A phenylalanine in a hydrophobic, proline-rich loop marks the binding site on this target, a bacterial DUF4833 domain-containing protein. The site also takes in a short helix, several strands and neighbouring loops. All structures and binding effects described here are computed predictions rather than measurements.

Target sequence: MKPLNPYAHLFNALHIITRSLNENQVIYEAALDEAGFSINDPVNIYWIMYGKKGTTTAPLNTIEKKIGYGIEITTATREEVGFYVKSLPENPIKAVITRDKDETTARALMYINGEESVVSQIYIKSKSSFPLPKVIYIDITGVSVKTGKEITERITPKK

Starting minibinder, 63 residues: MSKNTRPKFSEEQEEKLIKLFLKVFSPEKLFSALDEIFDRGDGNFDKVAAELEKALEELEEED

Co-folded model of the target and the binder:
């Protein structure tokens, strides 16, 4: 039985962040044009918000972009974008173009338990705590390039 | 609270809030902190700053 990534079927989706705190999610989506990654803004990041009146999207606010859910681009070409989620500076991601027949898509590569993998989901397990919110662990899930099997690494935040 | 847009802070306000967040939370902990602190402050600068000061005070007591 494999874990469900509810957005694995979205065009150009690189990975998602899910959280135990609520059902809202952050989508990291490749911005592609005819030539590959968009030069100016190669990764679109937005919230999917689930509510009583249906599903909506919202941009990251400025602070979320600058810390937390935002990314830092380290390299960028039409074929390849290196970045990391700012709250995960030790877990760099490499987004690459995949061409299959006439289709051009992108996938995100990351080392998971030391194995190069196609990452799909980063899950944040947190504990609602006043006044000091806490993160219990972070699970990074993907599919190992070598074995083709699903793999998950658990990160425990320091202190 | 159902809006797609959020109140914008001035550049000075953003800088102050970022400093406070980084003072209290290591990078990985920012995931939970951003969610909860912004919710508690209802997008209002003074309320968000107050929530961060409460969190800082708690962190220092745990030290």

The binder's first helix lies against target Ile63 and Ile67, its second crosses the site past Tyr69, and its third meets the Phe130 loop. Each round edits the template, meaning the best binder so far.

Is aspartate in place of Lys29 a neutral change as far as binding goes?

Prediction: No, it's beneficial. In the binder's second helix, lysine rests against target Pro157 and hydrogen-bonds to the backbone of Lys158 and Lys159. Aspartate instead meets target Lys134 and bonds to the backbone of Val135. A short, negative side chain may suit that lysine's surroundings better. This design becomes the template.

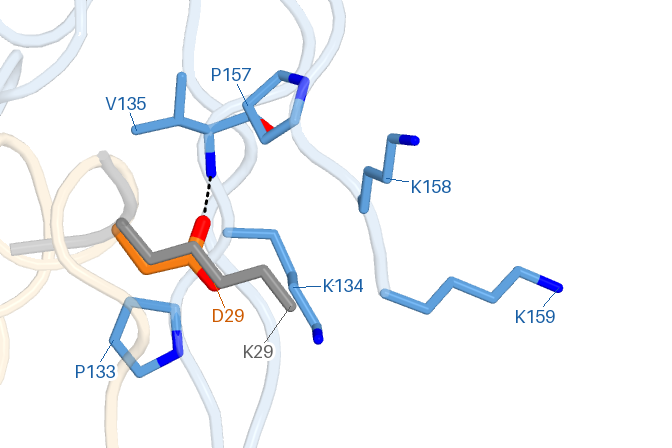
Aspartate (orange) in place of Lys29 (gray), with target Lys134, Val135 and Pro157 (blue). Each close-up shows one of several predicted models, with close polar atoms joined by dashes; some don't hold up in repeat predictions, and the text doesn't count them.

Do proline in place of Phe31 and glutamate in place of Arg40 sacrifice binding strength?

Prediction: Yes, strength is sacrificed. Both edits lie in the second helix. Phenylalanine fills a largely hydrophobic target pocket, whose Ile17, Val85, Leu88 and Ile138 are beyond proline's reach. Arginine hydrogen-bonds to the target backbone at Ser129 and Pro131, whereas glutamate finds no lasting partner. This round alone cannot apportion the blame.

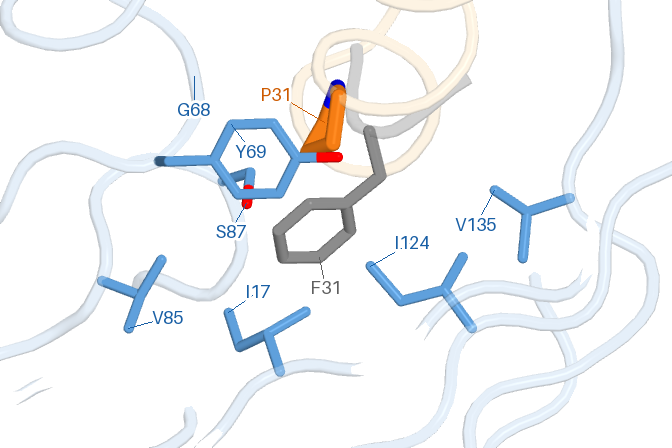
Proline in place of Phe31, with target Ile17, Tyr69 and Ile124.

Does glutamine in place of Phe31 weaken binding?

Prediction: Yes, greatly. Glutamine keeps touching target Tyr69 and Ile124 and hydrogen-bonds to Ser87, but loses the ring's other hydrophobic partners. Burying a polar amide here probably costs more than the new bond repays.

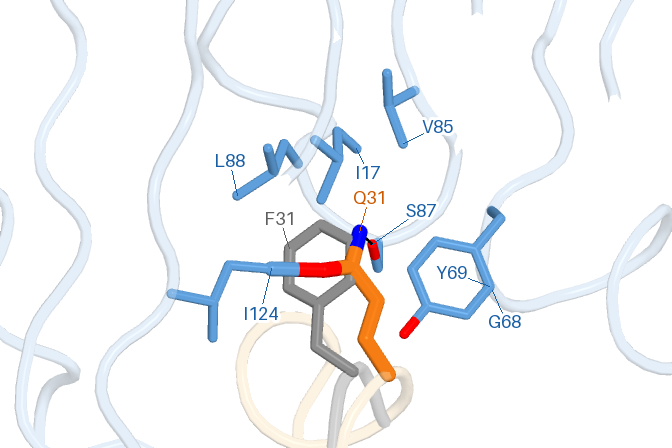
Glutamine in place of Phe31, with target Tyr69, Ser87 and Ile124.

Is proline in place of Phe31, by itself, neutral for binding?

Prediction: Yes, about neutral. Proline retains target Tyr69, Ser87 and Ile124, much as glutamine does, which suggests that polarity matters more than size in this pocket. The result also points to glutamate at binder position 40 as the liability in the earlier pair. The template keeps phenylalanine.

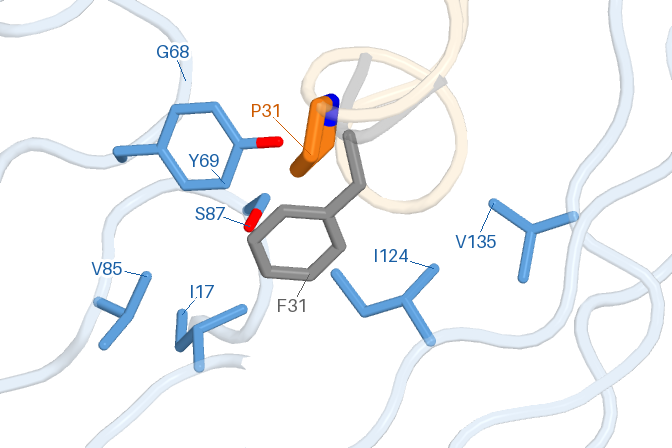
Proline in place of Phe31, with target Tyr69, Val85 and Ser87.

Do histidine in place of Arg6, aspartate in place of Glu14 and threonine in place of Ser32 sacrifice binding strength?

Prediction: No, strength improves. In the template's opening loop, arginine has no stable contact, while histidine lies against target Trp47 and hydrogen-bonds to Glu64. Aspartate preserves the first helix's contacts with target Thr62 and Ile63. In the second helix, threonine turns serine's glancing touch into a hydrogen bond to target Ser126 and packing against Pro133 and Lys134. Either new foothold could explain the gain, and all three edits enter the template.

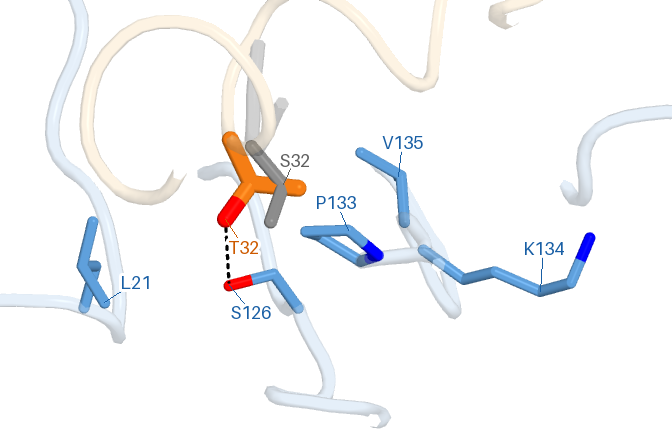
Threonine in place of Ser32, with target Ser126, Pro133 and Lys134.

Do serines in place of Leu30 and Glu36 weaken binding?

Prediction: Yes, severely. In the second helix, position 30 trades hydrophobic contact with target Ile67 for a hydrogen bond to Ser87. Position 36 keeps target Pro133 but loses Leu21 and its bond to Ser128. Serine may be too short for either job.

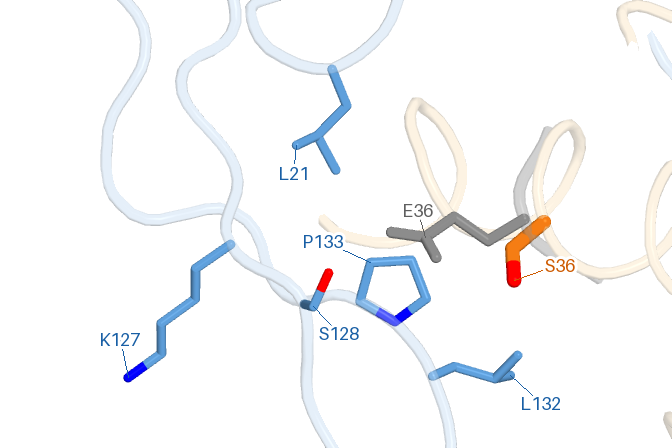
Serine in place of Glu36, with target Leu21, Ser128 and Pro133.

Are methionine in place of Phe21, serine in place of Val24 and valine in place of Glu28 neutral for binding?

Prediction: No, together they're detrimental. In the first helix, methionine holds target Ile67 but lets go of Ile63, and serine loses valine's faint touch on Leu132. The new valine in the second helix adds target Val135 to the Ile138 and Pro157 that glutamate already meets. Thinner cover over the target helix is one plausible cause.

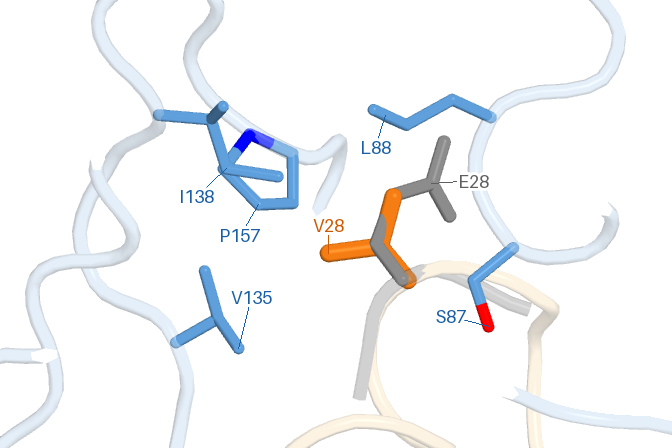
Valine in place of Glu28, with target Val135, Ile138 and Pro157.

Do serine in place of Pro7 and glutamine in place of Arg40 sacrifice binding strength?

Prediction: Yes, a great deal of it. The binder's opening loop loses its backbone hydrogen bond to target Asn61, and its His6 leaves target Trp47 and Glu64. Glutamine, shorter than arginine and uncharged, keeps none of the contacts with the target's Phe130 loop. Two separate anchors appear to give way together.

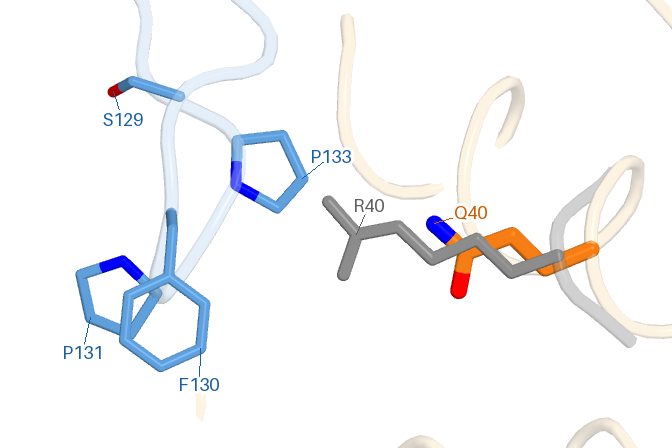
Glutamine in place of Arg40, with target Ser129, Phe130 and Pro131.

Do histidine in place of Asn4 and serine in place of Asp14 weaken binding?

Prediction: No, binding looks unaffected. In the opening loop, histidine hydrogen-bonds to target Asn22, which asparagine only brushes. Serine meets target Thr62 and Ile63 as aspartate does, so a charge there seems dispensable. Neither edit is kept.

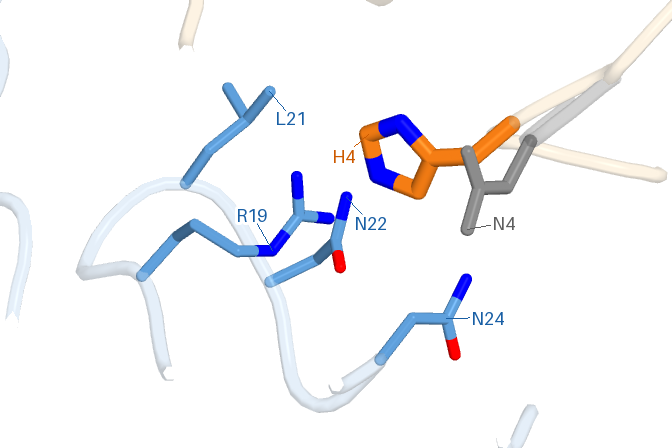
Histidine in place of Asn4, with target Arg19, Asn22 and Asn24.

Are tyrosine in place of Ile18 and glycine in place of Ala55 neutral as far as binding goes?

Prediction: No, they're highly detrimental. In the first helix, tyrosine keeps target Lys66 and Ile67 but loses Ile63, as does binder Phe9. Glycine, like alanine, only grazes target Pro131 and Leu132. The bulky ring may fit poorly, or flexible glycine may destabilize the third helix.

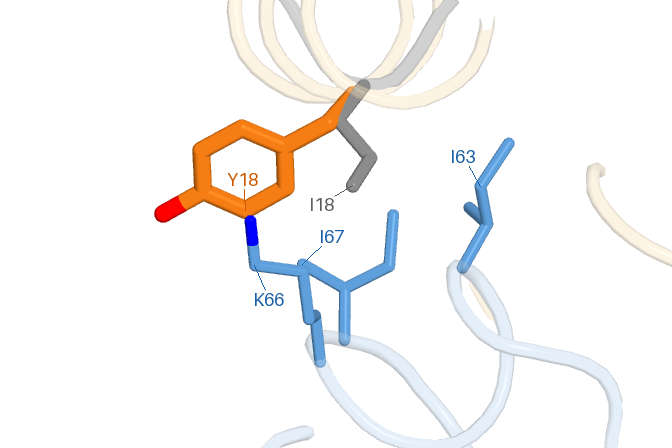
Tyrosine in place of Ile18, with target Ile63, Lys66 and Ile67.

Does tyrosine in place of Pro27 sacrifice binding strength?

Prediction: No, strength is preserved. At the start of the second helix, both residues hydrogen-bond to target Ser87 through their own backbone, which may explain the tolerance. Tyrosine also reaches target Pro89, to no evident advantage, and the template stands.

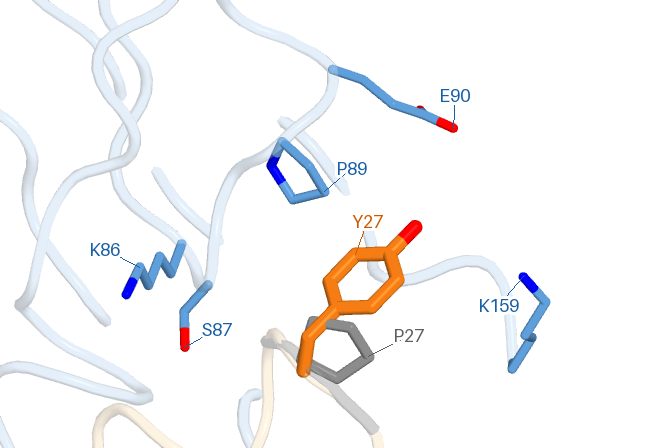
Tyrosine in place of Pro27, with target Ser87 and Pro89.

Do methionine in place of Leu30 and arginine in place of Ala33 weaken binding?

Prediction: Yes, they do. Methionine maintains leucine's contact with target Ile67. One helical turn along, where alanine hardly reaches the target, arginine lies against Leu132 and bonds to the backbone of Pro133. However, binder Glu36 and Arg40 lose their respective bonds to target Ser128 and Ser129, so the new contacts may displace more useful ones.

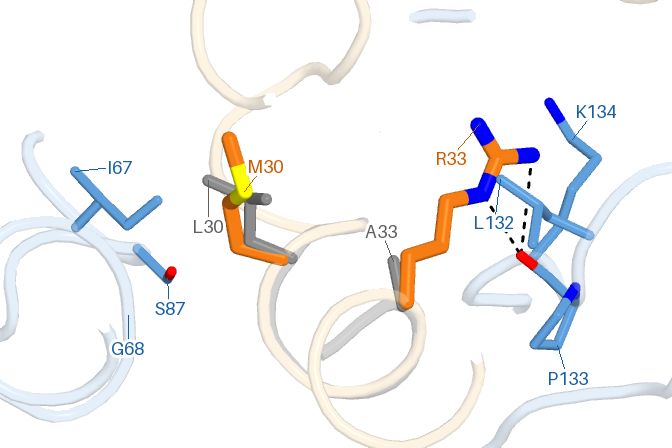
Methionine in place of Leu30 and arginine in place of Ala33, with target Ile67, Leu132 and Pro133.

Is isoleucine in place of Arg40 a neutral change for binding?

Prediction: No, it's very detrimental. Isoleucine's side chain cannot donate hydrogen bonds, and arginine's whole hold on the target's Phe130 loop disappears. Binder His6 and Pro7 lose contacts too. With glutamate and glutamine also failing to engage, this loop seems to need arginine's reach and its donors for backbone carbonyls.

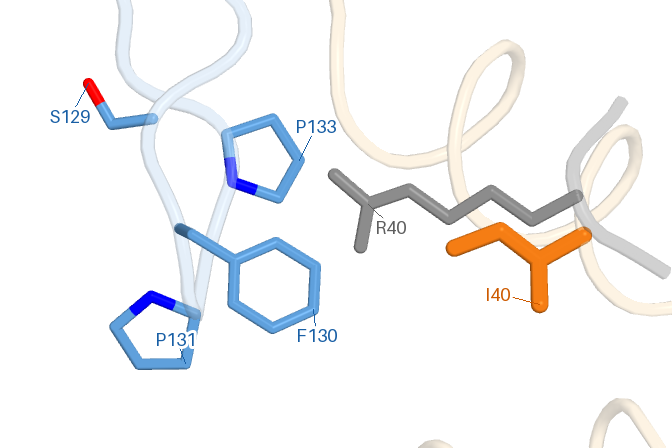
Isoleucine in place of Arg40, with target Ser129, Phe130 and Pro131.

Do leucine in place of Pro27, phenylalanine in place of Glu28 and tyrosine in place of Leu34 sacrifice binding strength?

Prediction: Yes, heavily. Yet each of these second-helix positions keeps its target partners and adds more: leucine gains Pro89, phenylalanine gains Leu88, Val135 and Ile155, and tyrosine gains Ile63, Tyr69 and a bond to the Ile67 backbone. These contacts don't explain the drop. Binder His6 and Pro7 do lose their holds, perhaps because the added bulk shifts how the binder sits.

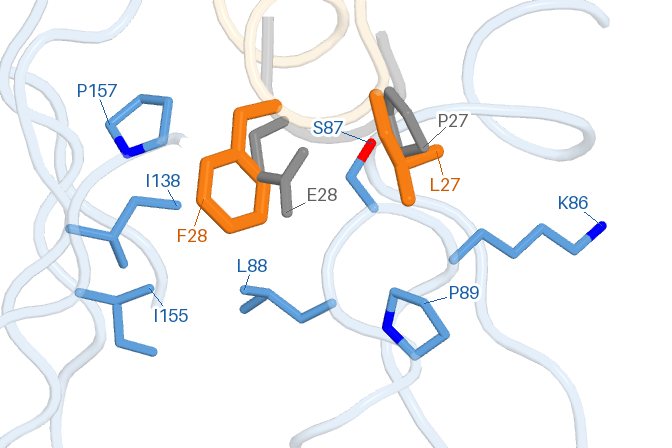
Leucine in place of Pro27 and phenylalanine in place of Glu28, with target Leu88, Pro89 and Ile155.

Does methionine in place of Leu22 weaken binding?

Prediction: No, binding looks much the same. Either side chain reaches from the first helix to target Ile67, and their similar size and hydrophobicity probably make them interchangeable. Leucine stays in the template.

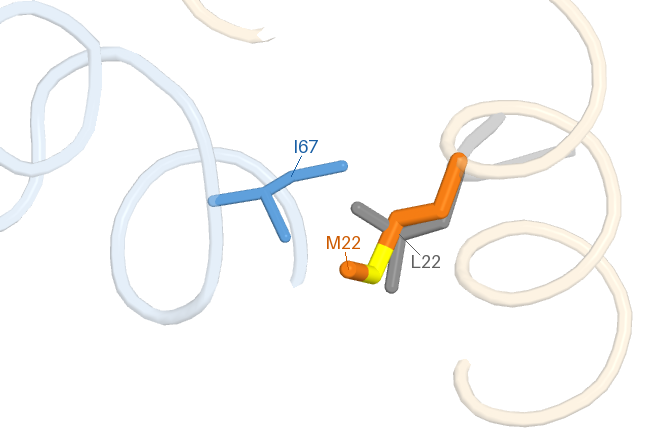
Methionine in place of Leu22, with target Ile67.

Are glutamine in place of Asp29 and proline in place of Phe31 neutral for binding?

Prediction: No, they're beneficial. Glutamine keeps aspartate's bond to the target backbone at Val135 and, being longer, adds another at Lys159. Proline again touches only target Tyr69, Ser87 and Ile124. Farther along the helix, binder Asp35 settles against target Tyr69, and binder Arg40 gains a bond to the backbone of target Ser128. Proline alone is neutral on an earlier template, so the gain may come from glutamine or from a better-seated helix in this new context. Both edits join the template.

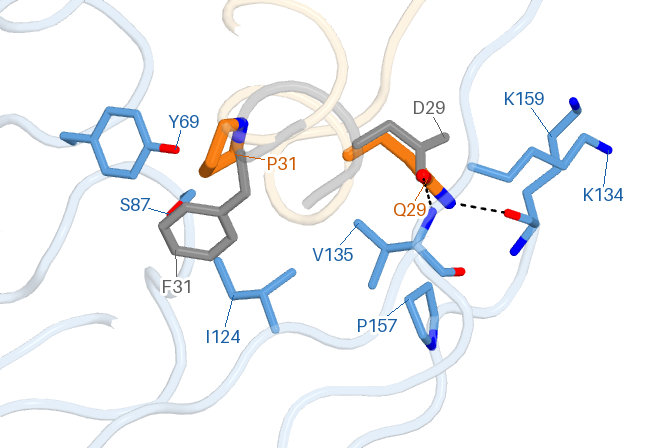
Glutamine in place of Asp29 and proline in place of Phe31, with target Tyr69, Val135 and Lys159.

Do arginine in place of His6, aspartate in place of Gln29 and isoleucine in place of Lys54 sacrifice binding strength?

Prediction: No, strength is roughly preserved. Arginine keeps target Trp47, adds Met49 and replaces histidine's hydrogen bond to Glu64 with a salt bridge. Aspartate gives up the bond to target Lys159. In the third helix, isoleucine presses on target Phe130 and Pro131, which lysine only skims. Gains and losses may cancel, and the template is unchanged.

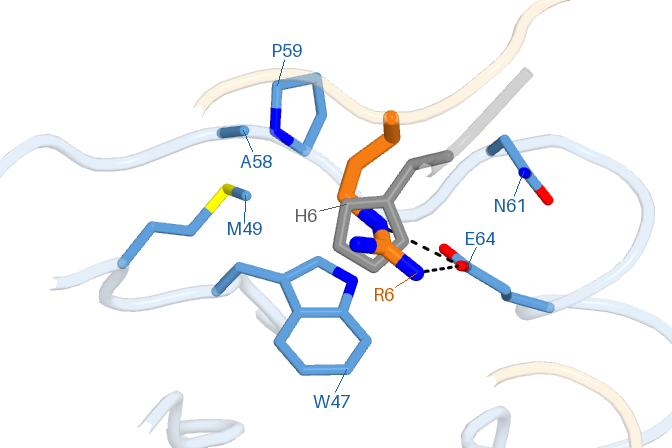
Arginine in place of His6, with target Trp47, Met49 and Glu64.

Does histidine in place of Glu51 weaken binding?

Prediction: No, binding looks unaffected. Glutamate scarcely reaches target Phe130 from the third helix, whereas histidine lies against it and hydrogen-bonds to the backbone of Pro131. Repulsion between binder Asp35 and target Glu64, now close together, may offset this. The edit is not kept.

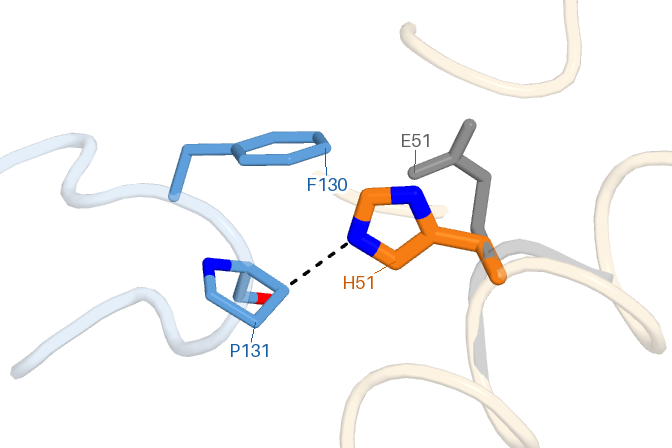
Histidine in place of Glu51, with target Phe130 and Pro131.

The best design overall carries histidine in place of Arg6, aspartate in place of Glu14, glutamine in place of Lys29, proline in place of Phe31 and threonine in place of Ser32. It is predicted to bind far better than the start, and its interface is modelled with confidence.

Final sequence: MSKNTHPKFSEEQDEKLIKLFLKVFSPEQLPTALDEIFDRGDGNFDKVAAELEKALEELEEED

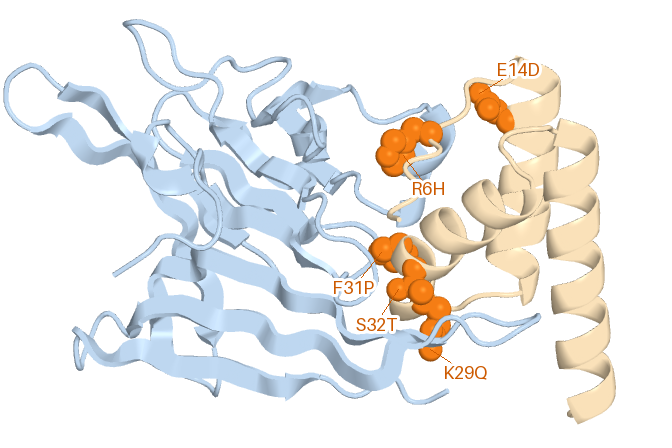
The final complex, with the target pale blue, the binder pale orange and side chains that differ from the start as orange spheres.

What does this target want from a binder?

The predictions favor hydrophobic cover over target Ile63 and Ile67, supplied by binder Phe9, Leu17, Ile18, Phe21, Leu22, Leu30, Leu34 and Phe38. Along the target stretch from Ser126 to Pro133, they favor well-placed hydrogen bonds, most clearly from binder Arg40 and probably also from Glu36 and Thr32. Binder position 31 suits a nonpolar residue, either phenylalanine or proline, and position 29 suits glutamine or aspartate bonding to the backbone of target Val135. The binder's opening loop appears to help when histidine or arginine at position 6 meets target Trp47 and Glu64, and its Pro7 holds target Asn61.

The predictions argue against replacing binder Arg40 or putting a polar amide at position 31. Less certainly, since these edits come in groups, they disfavor trimming positions 30 and 36 to serine, adding bulk at 18, 28, 33 or 34, and giving up the ring at 21. Extra contacts at the margins bring little expected benefit, and designs that gain contacts while losing established anchors tend to fare worse.